# Fitting a nanobody to Shufflon protein B

How does a binder grip a surface made of small hydrophobic side chains, exposed backbone, a few aromatic rings and an arginine? That is the problem at this site on Shufflon protein B from Streptomyces, where beta strands meet a proline-rich loop.

Target sequence: MRVVESSEVTIPPAAGGYPGRAVAVAECPAGETRTGGGAVVTAGNSYADRYHLTASAPISGERWWAFATNSDPSNAGTLKAYAICAKVVKNPTLTTP

Starting nanobody: QVQLVETGGGLVQAGGSLRLSCAASGSTSSINIMGWFRQAPGKEREFVATIWVDFGITYYADSVKGRFTISRDNGKNMVYLQMHSLKPEDTAIYYCAAKRSLSFNPGIEFDYWGQGTQVTVSS

Co-folded model of the target and the binder:
């Protein structure tokens, strides 16, 4: 079992009266099944309440996706998604005691 | 390397409907966000709607919310703007835009722009 992380995605500052928005996606390697996931939003300053994770959920293709917003007018934040991946193992040919 | 072509503009009476289409061609596999902007004469270009093409996440300007719908064709590089309840203030050149990044703010420039299609709403 392993954790696969997405690239870090910038959540841009608010501008023109609109919040910044970002999507991040983590994908399990071929041959592995996504068993869970998560996400983290990192604030660009001490005003963490301006940065919101608004989605973190499974998506097809053994992936985990996340969506975040940023209302800070000057500082970007970052978003990462994580997929928890495992190889699927059939019943082993060996008997268990 | 990406070309965007808008179609479907024209003249329509207030209260009417139009559907704009945007066809993307070229190196489109890395396009993550597509959207529509508009510019009326003497005004700044303004945001209308966006879609994260692989995720179906949509976002609308307040001025069009509930009247306009952005969508895409599954498996095609086509994005549509369905416009209902059109008003004279919707008169503008409508531009399709595309962005490679997964990040979006309407105040941030898009990477590729179409030539625009005129929409004229008569009273």
């Amino acid at each position: 079992m392993r954790v696969v992380e997405s690239s870090e995605v910038t959540i841009p500052p608010a501008a023109g009266g609109y919040p910044g928005r970002a999507v991040a996606v983590a994908e399990c390697p071929a041959g592995e099944t996504r068993t869970g996931g998560g996400a983290v939003v990192t604030a660009g300053n001490s005003y963490a309440d301006r940065y919101h994770l608004t989605a973190s959920a499974p998506i097809s293709g053994e992936r985990w996706w996340a969506f975040a917003t940023n209302s800070d007018p000057s500082n970007a934040g970052t978003l990462k998604a994580y997929a928890i991946c495992a190889k699927v193992v059939k019943n082993p040919t060996l008997t268990t005691p | 390397q990406v070309q965007l072509v808008e179609t479907g503009g024209g003249l329509v009476q207030a209260g009417g409907s139009l559907r704009l289409s945007c066809a993307a061609s070229g190196s489109t596999s890395s396009i993550n966000i597509m959207g529509w902007f508009r510019q009326a004469p003497g005004k700044e270009r303004e945001f209308v709607a966006t879609i994260w093409v692989d995720f179906g996440i949509t976002y609308y300007a307040d001025s069009v919310k509930g009247r306009f719908t952005i969508s895409r064709d599954n498996g095609k590089n086509m994005v549509y703007l369905q416009m209902h309840s059109l008003k004279p203030e919707d008169t503008a050149i409508y531009y399709c835009a595309a962005k490679r990044s997964l990040s979006f703010n309407p105040g941030i420039e898009f990477d590729y722009w179409g030539q625009g299609t005129q929409v004229t709403v008569s009273s």

Numbering runs sequentially along each chain, without an antibody scheme. Every structure and binding effect here is computed, not measured. The starting nanobody is our first running best.

1. The first candidate swaps isoleucine 108 to valine in the binder's CDR3 loop, where isoleucine rests against target Pro12. For this binder, the swap is predicted to be binding-neutral. The shorter valine makes no lasting target contact, suggesting that this one contributes little. Isoleucine stays.

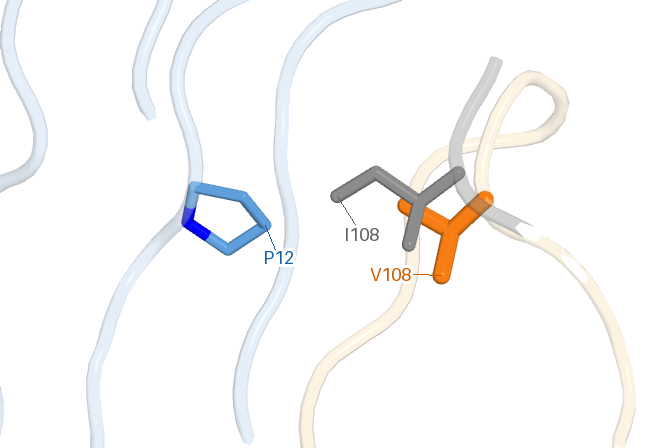
Isoleucine 108 (gray) to valine (orange), with target Pro12 (blue). Dashes in these pictures mark polar contacts in a single prediction; the discussion ignores those that don't recur across predictions.

2. Asparagine 105 to tryptophan replaces a CDR3 residue that hydrogen-bonds to the target backbone at Pro13 and Tyr18 and touches Ala15 and Gly20. Predicted affinity is diminished versus the running best. No reliable bound arrangement emerges, perhaps because the large ring cannot fit against this loop.

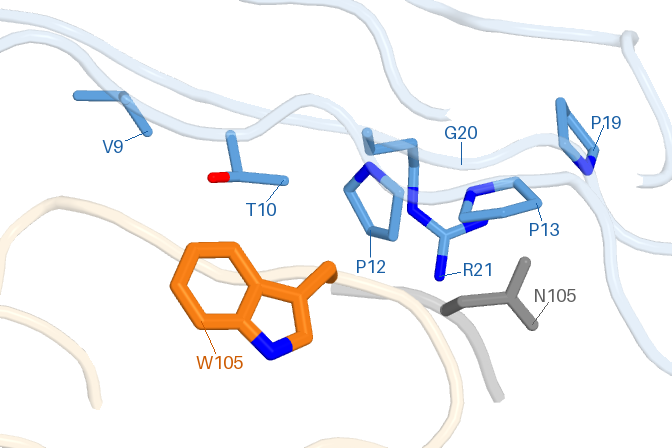
Asparagine 105 to tryptophan, with target Pro12, Pro13 and Gly20.

3. Asparagine 105 to glycine removes the same loop-binding side chain altogether. In the model, this candidate is probably indistinguishable from the running best. Glycine only grazes target Pro12, Pro19 and Gly20, but binder Ser103 now meets target Ala22, and binder Pro106 meets target Ala14 and Ala15, which may compensate.

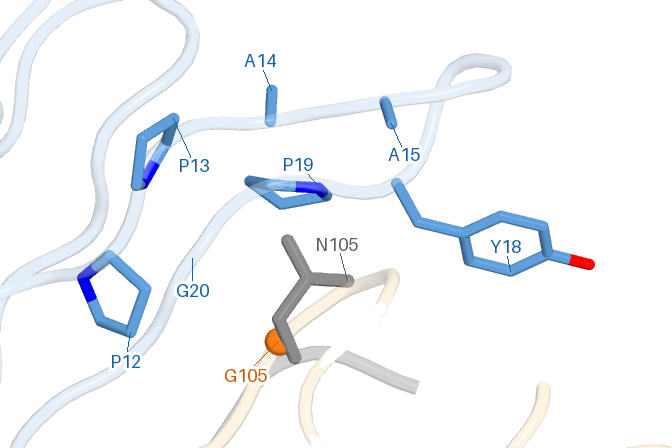
Asparagine 105 to glycine, with target Pro12, Pro19 and Gly20.

4. Asparagine 105 to threonine offers the target loop a shorter polar group. The prediction: no change in binding. Threonine keeps the hydrogen bond to target Pro13 and touches Pro12, while binder Asp62 gains packing and a backbone hydrogen bond with target Tyr18. Gains and losses seem to cancel, and asparagine stays.

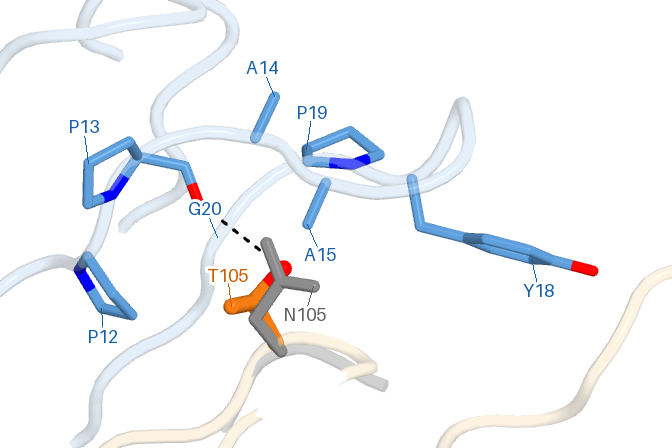
Asparagine 105 to threonine, with target Pro12, Pro13 and Tyr18.

5. Phenylalanine 104 to glutamate puts a charge on a CDR3 residue whose backbone pairs with that of target Arg21. For this binder, the swap is expected to be neutral. Glutamate keeps the pairing and adds packing and a salt bridge with Arg21, but binder Tyr59 loses its hydrogen bond to that arginine. One polar partner may simply replace another, and phenylalanine stays.

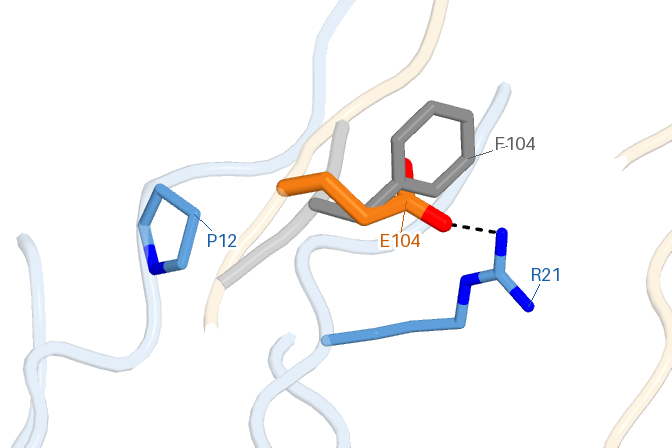
Phenylalanine 104 to glutamate, with target Pro12 and Arg21.

6. Glycine 107 to asparagine adds a side chain at a CDR3 position with no persistent target contact. Computed affinity improves over the running best, so the swap is carried forward. Asn107 reaches target Ala15, binder Asn105 gains target Pro12, and binder Asp62 engages target Tyr18. Fuller coverage of the target loop is a plausible reason.

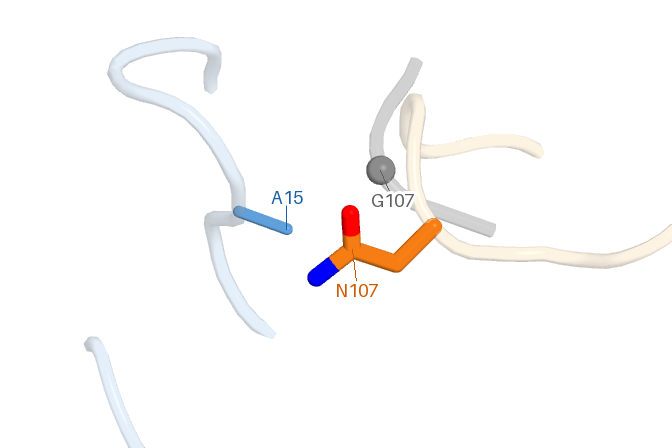
Glycine 107 to asparagine, with target Ala15.

7. Isoleucine 108 to phenylalanine puts a ring where the binder touches target Pro12. The model flags this as probably looser than the running best. The ring finds no stable contact. Despite new contacts elsewhere, binder Phe47 and Tyr59 leave target Tyr18, and binder Ile57 leaves target Phe67, suggesting that the bulk shifts the whole nanobody.

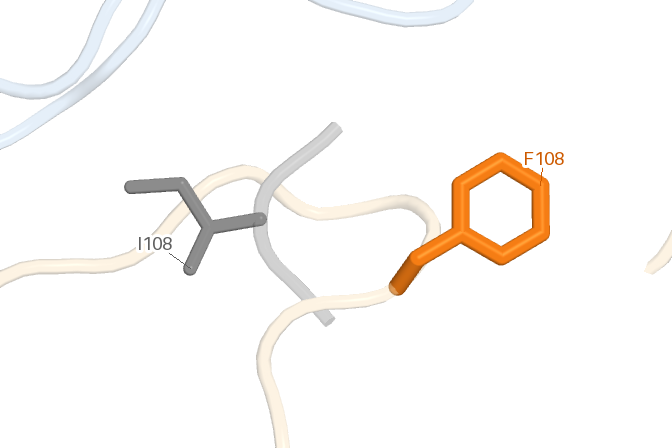
Isoleucine 108 to phenylalanine, with the old binder overlaid on the new pose.

8. Leucine 102 to valine shortens a CDR3 residue that touches target Val9 and Val23 and pairs backbones with Val23. The computed result: a worse binder. Only the Val9 contact survives. Valine branches right beside the main chain, which may pull that backbone hydrogen bond out of alignment.

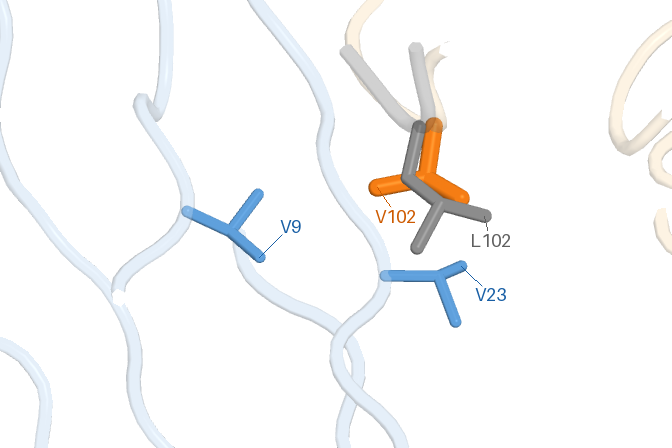
Leucine 102 to valine, with target Val9 and Val23.

9. Isoleucine 108 to tyrosine brings a hydroxyl-bearing ring to the contact with target Pro12. For this binder, the swap is predicted to hinder binding severely. Tyrosine still touches Pro12, so the contacts do not explain the loss, although both rings tried here fare poorly.

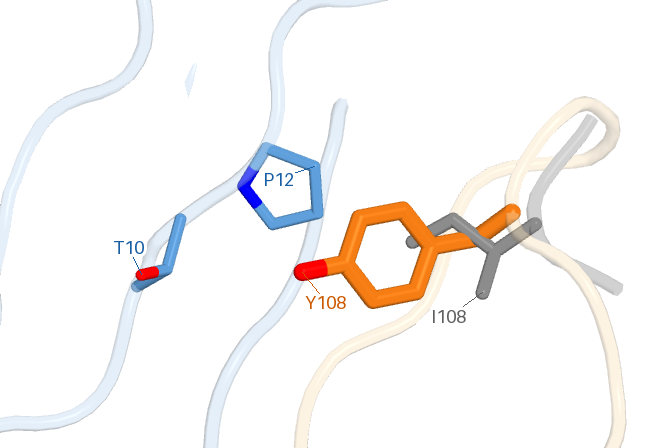
Isoleucine 108 to tyrosine, with target Thr10 and Pro12.

10. Tyrosine 59 to glutamine changes a residue in the binder's CDR2 that lies against target Tyr18 and Arg21 and hydrogen-bonds to the arginine. Modelled affinity is retained from the running best. Glutamine keeps only the packing against Arg21, implying that the ring and its hydrogen bond add little overall. The swap is not kept.

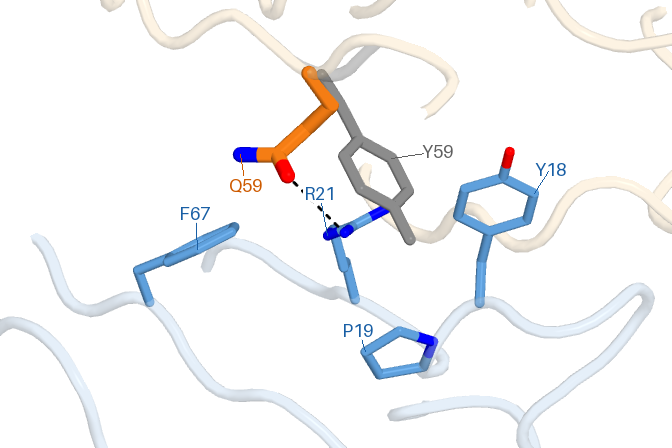
Tyrosine 59 to glutamine, with target Tyr18 and Arg21.

11. Proline 106 to glutamate replaces a CDR3 ring nestled against target Ala15 and Tyr18. The prediction is that it probably binds more loosely than the running best. Glutamate keeps both contacts and forms a salt bridge with target Arg21. As neighbors rearrange, however, binder Tyr59 and Asp62 lose packing on target Tyr18, and binder Leu102 on target Val23. Proline's rigidity may be worth more than the charge pair.

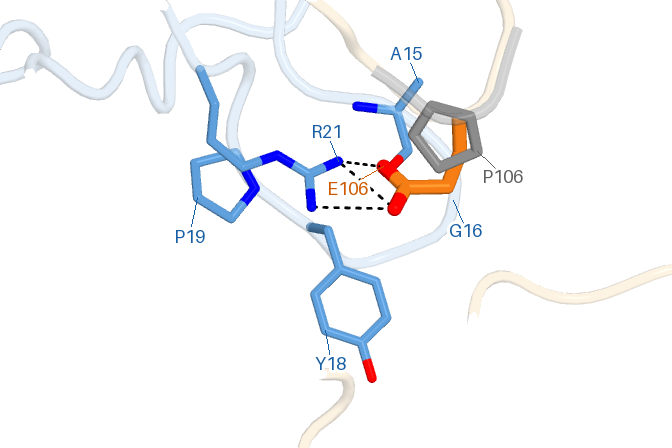
Proline 106 to glutamate, with target Ala15, Tyr18 and Arg21.

12. Asparagine 105 to histidine alters a residue that now touches target Pro12 and Ala15 and hydrogen-bonds to the Pro13 backbone. The prediction: a worse binder. Histidine bonds instead to the backbone of target Ala15 and Tyr18 and packs more widely, but binder Asp62 loses Tyr18 and binder Pro106 loses Ala15. As with tryptophan, a ring may crowd this spot.

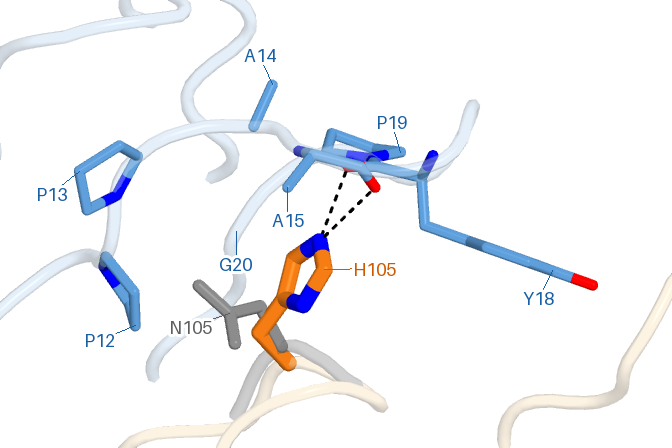
Asparagine 105 to histidine, with target Pro12, Ala15, Tyr18 and Gly20.

13. Proline 106 to leucine offers target Ala15 and Tyr18 a different hydrophobic neighbor. For this binder, the swap is expected to hinder binding. Leucine holds only Tyr18, and binder Asp62 stops packing there, though binder Tyr59 gains target Pro19. With both charged and greasy replacements falling short, proline likely helps shape CDR3.

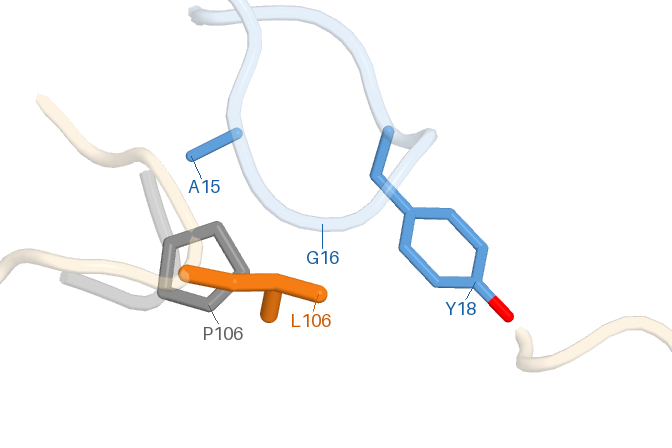
Proline 106 to leucine, with target Ala15, Gly16 and Tyr18.

14. Leucine 102 to asparagine places a polar group where the binder touches target Val9 and Val23 and pairs with the Val23 backbone. Predicted affinity improves over the running best, and the swap joins Asn107. Asparagine gives up Val9 but keeps both packing and pairing with Val23, while binder Trp52 gains target Ala22. Unlike valine, it preserves the strand pairing, and it may let the surfaces settle closer.

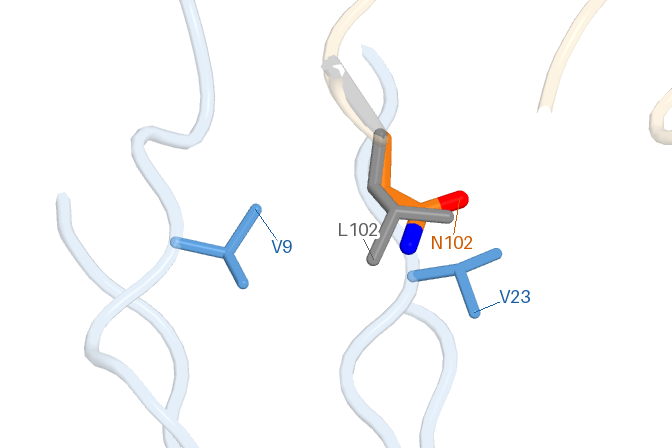
Leucine 102 to asparagine, with target Val9 and Val23.

15. Tyrosine 59 to glycine deletes the CDR2 ring that rests on target Tyr18 and Arg21. The model flags this as probably tighter than the running best, and it is kept. Glycine merely brushes those residues, and binder Phe104 now packs against target Tyr18, although binder Asp62 loses Tyr18 and binder Pro106 loses target Ala15. Clearing the space may allow a repacking that the longer glutamine does not.

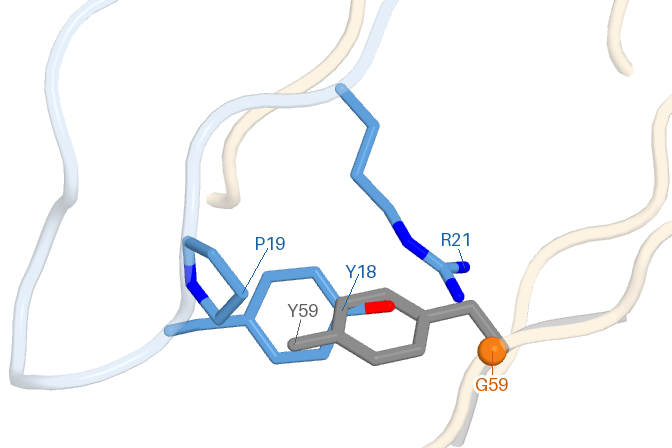
Tyrosine 59 to glycine, with target Tyr18, Pro19 and Arg21.

16. Tryptophan 52 to tyrosine shrinks a CDR2 ring system that spans target Arg21, Ala22, Val23 and Phe67. Computed affinity is diminished versus the running best. Tyrosine reaches only Arg21 and Val23, so this patch probably needs tryptophan's broader face.

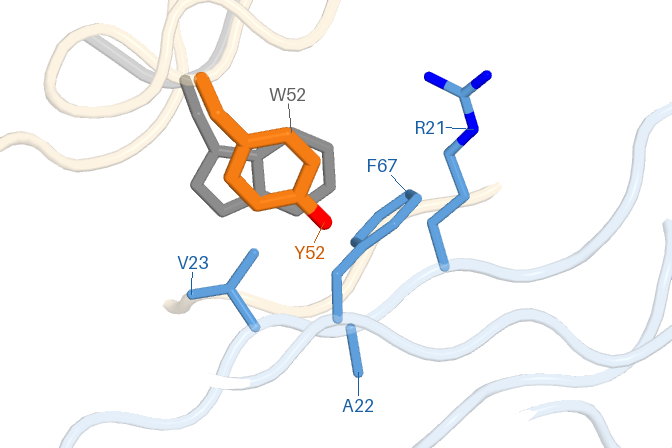
Tryptophan 52 to tyrosine, with target Arg21, Ala22, Val23 and Phe67.

17. Isoleucine 108 to leucine moves the branch in the side chain touching target Pro12. The modelled result: no change in binding. Leucine keeps that contact, consistent with a position that tolerates modest aliphatic groups. Isoleucine stays.

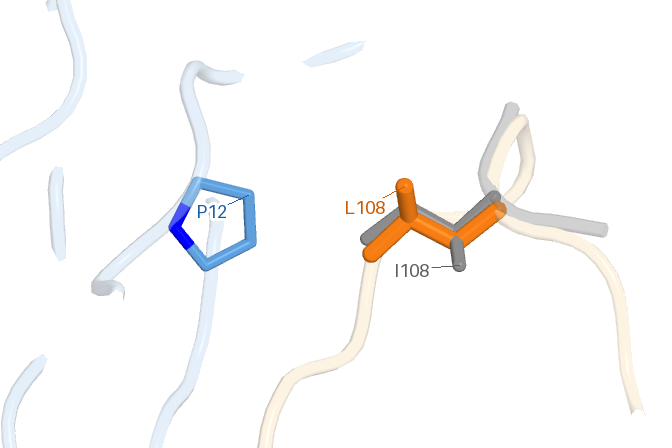
Isoleucine 108 to leucine, with target Pro12.

The best design overall combines glycine 107 to asparagine, leucine 102 to asparagine and tyrosine 59 to glycine. It is predicted to bind far better than the starting nanobody, with a confidently modelled interface.

Final sequence: QVQLVETGGGLVQAGGSLRLSCAASGSTSSINIMGWFRQAPGKEREFVATIWVDFGITGYADSVKGRFTISRDNGKNMVYLQMHSLKPEDTAIYYCAAKRSNSFNPNIEFDYWGQGTQVTVSS

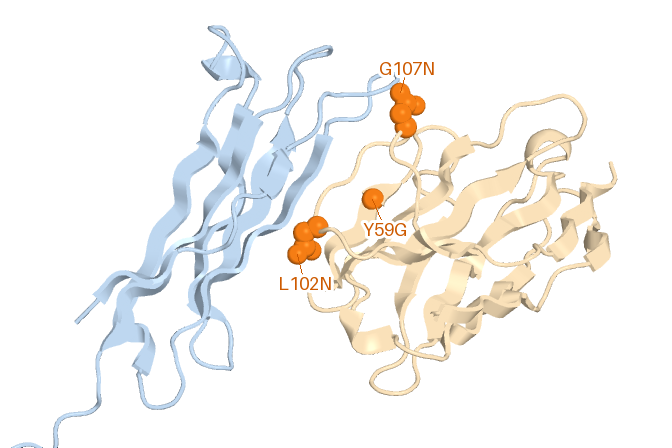
The final complex, with the target pale blue, the binder pale orange and the changed side chains as orange spheres.

What does this target want? The predictions favor a hydrophobic CDR2 across its strands, with a broad tryptophan at binder position 52. Beside it, binder Phe55 and Ile57 together cover target Val23, Val25, Ile59, Trp65 and Phe67, though no swap tests them. At binder position 59, glycine is favored over tyrosine or glutamine.

In CDR3, the predictions favor backbone pairing from binder positions 102 and 104 to target Val23 and Arg21, with asparagine preferred at 102. Facing the target loop, the binder does best with a compact residue at 105, proline at 106, asparagine at 107 and an aliphatic side chain at 108. The modelled results argue against valine at 102, a smaller ring at 52 and aromatic rings at 105 or 108, and they give no reward for either glutamate swap that forms a salt bridge with target Arg21.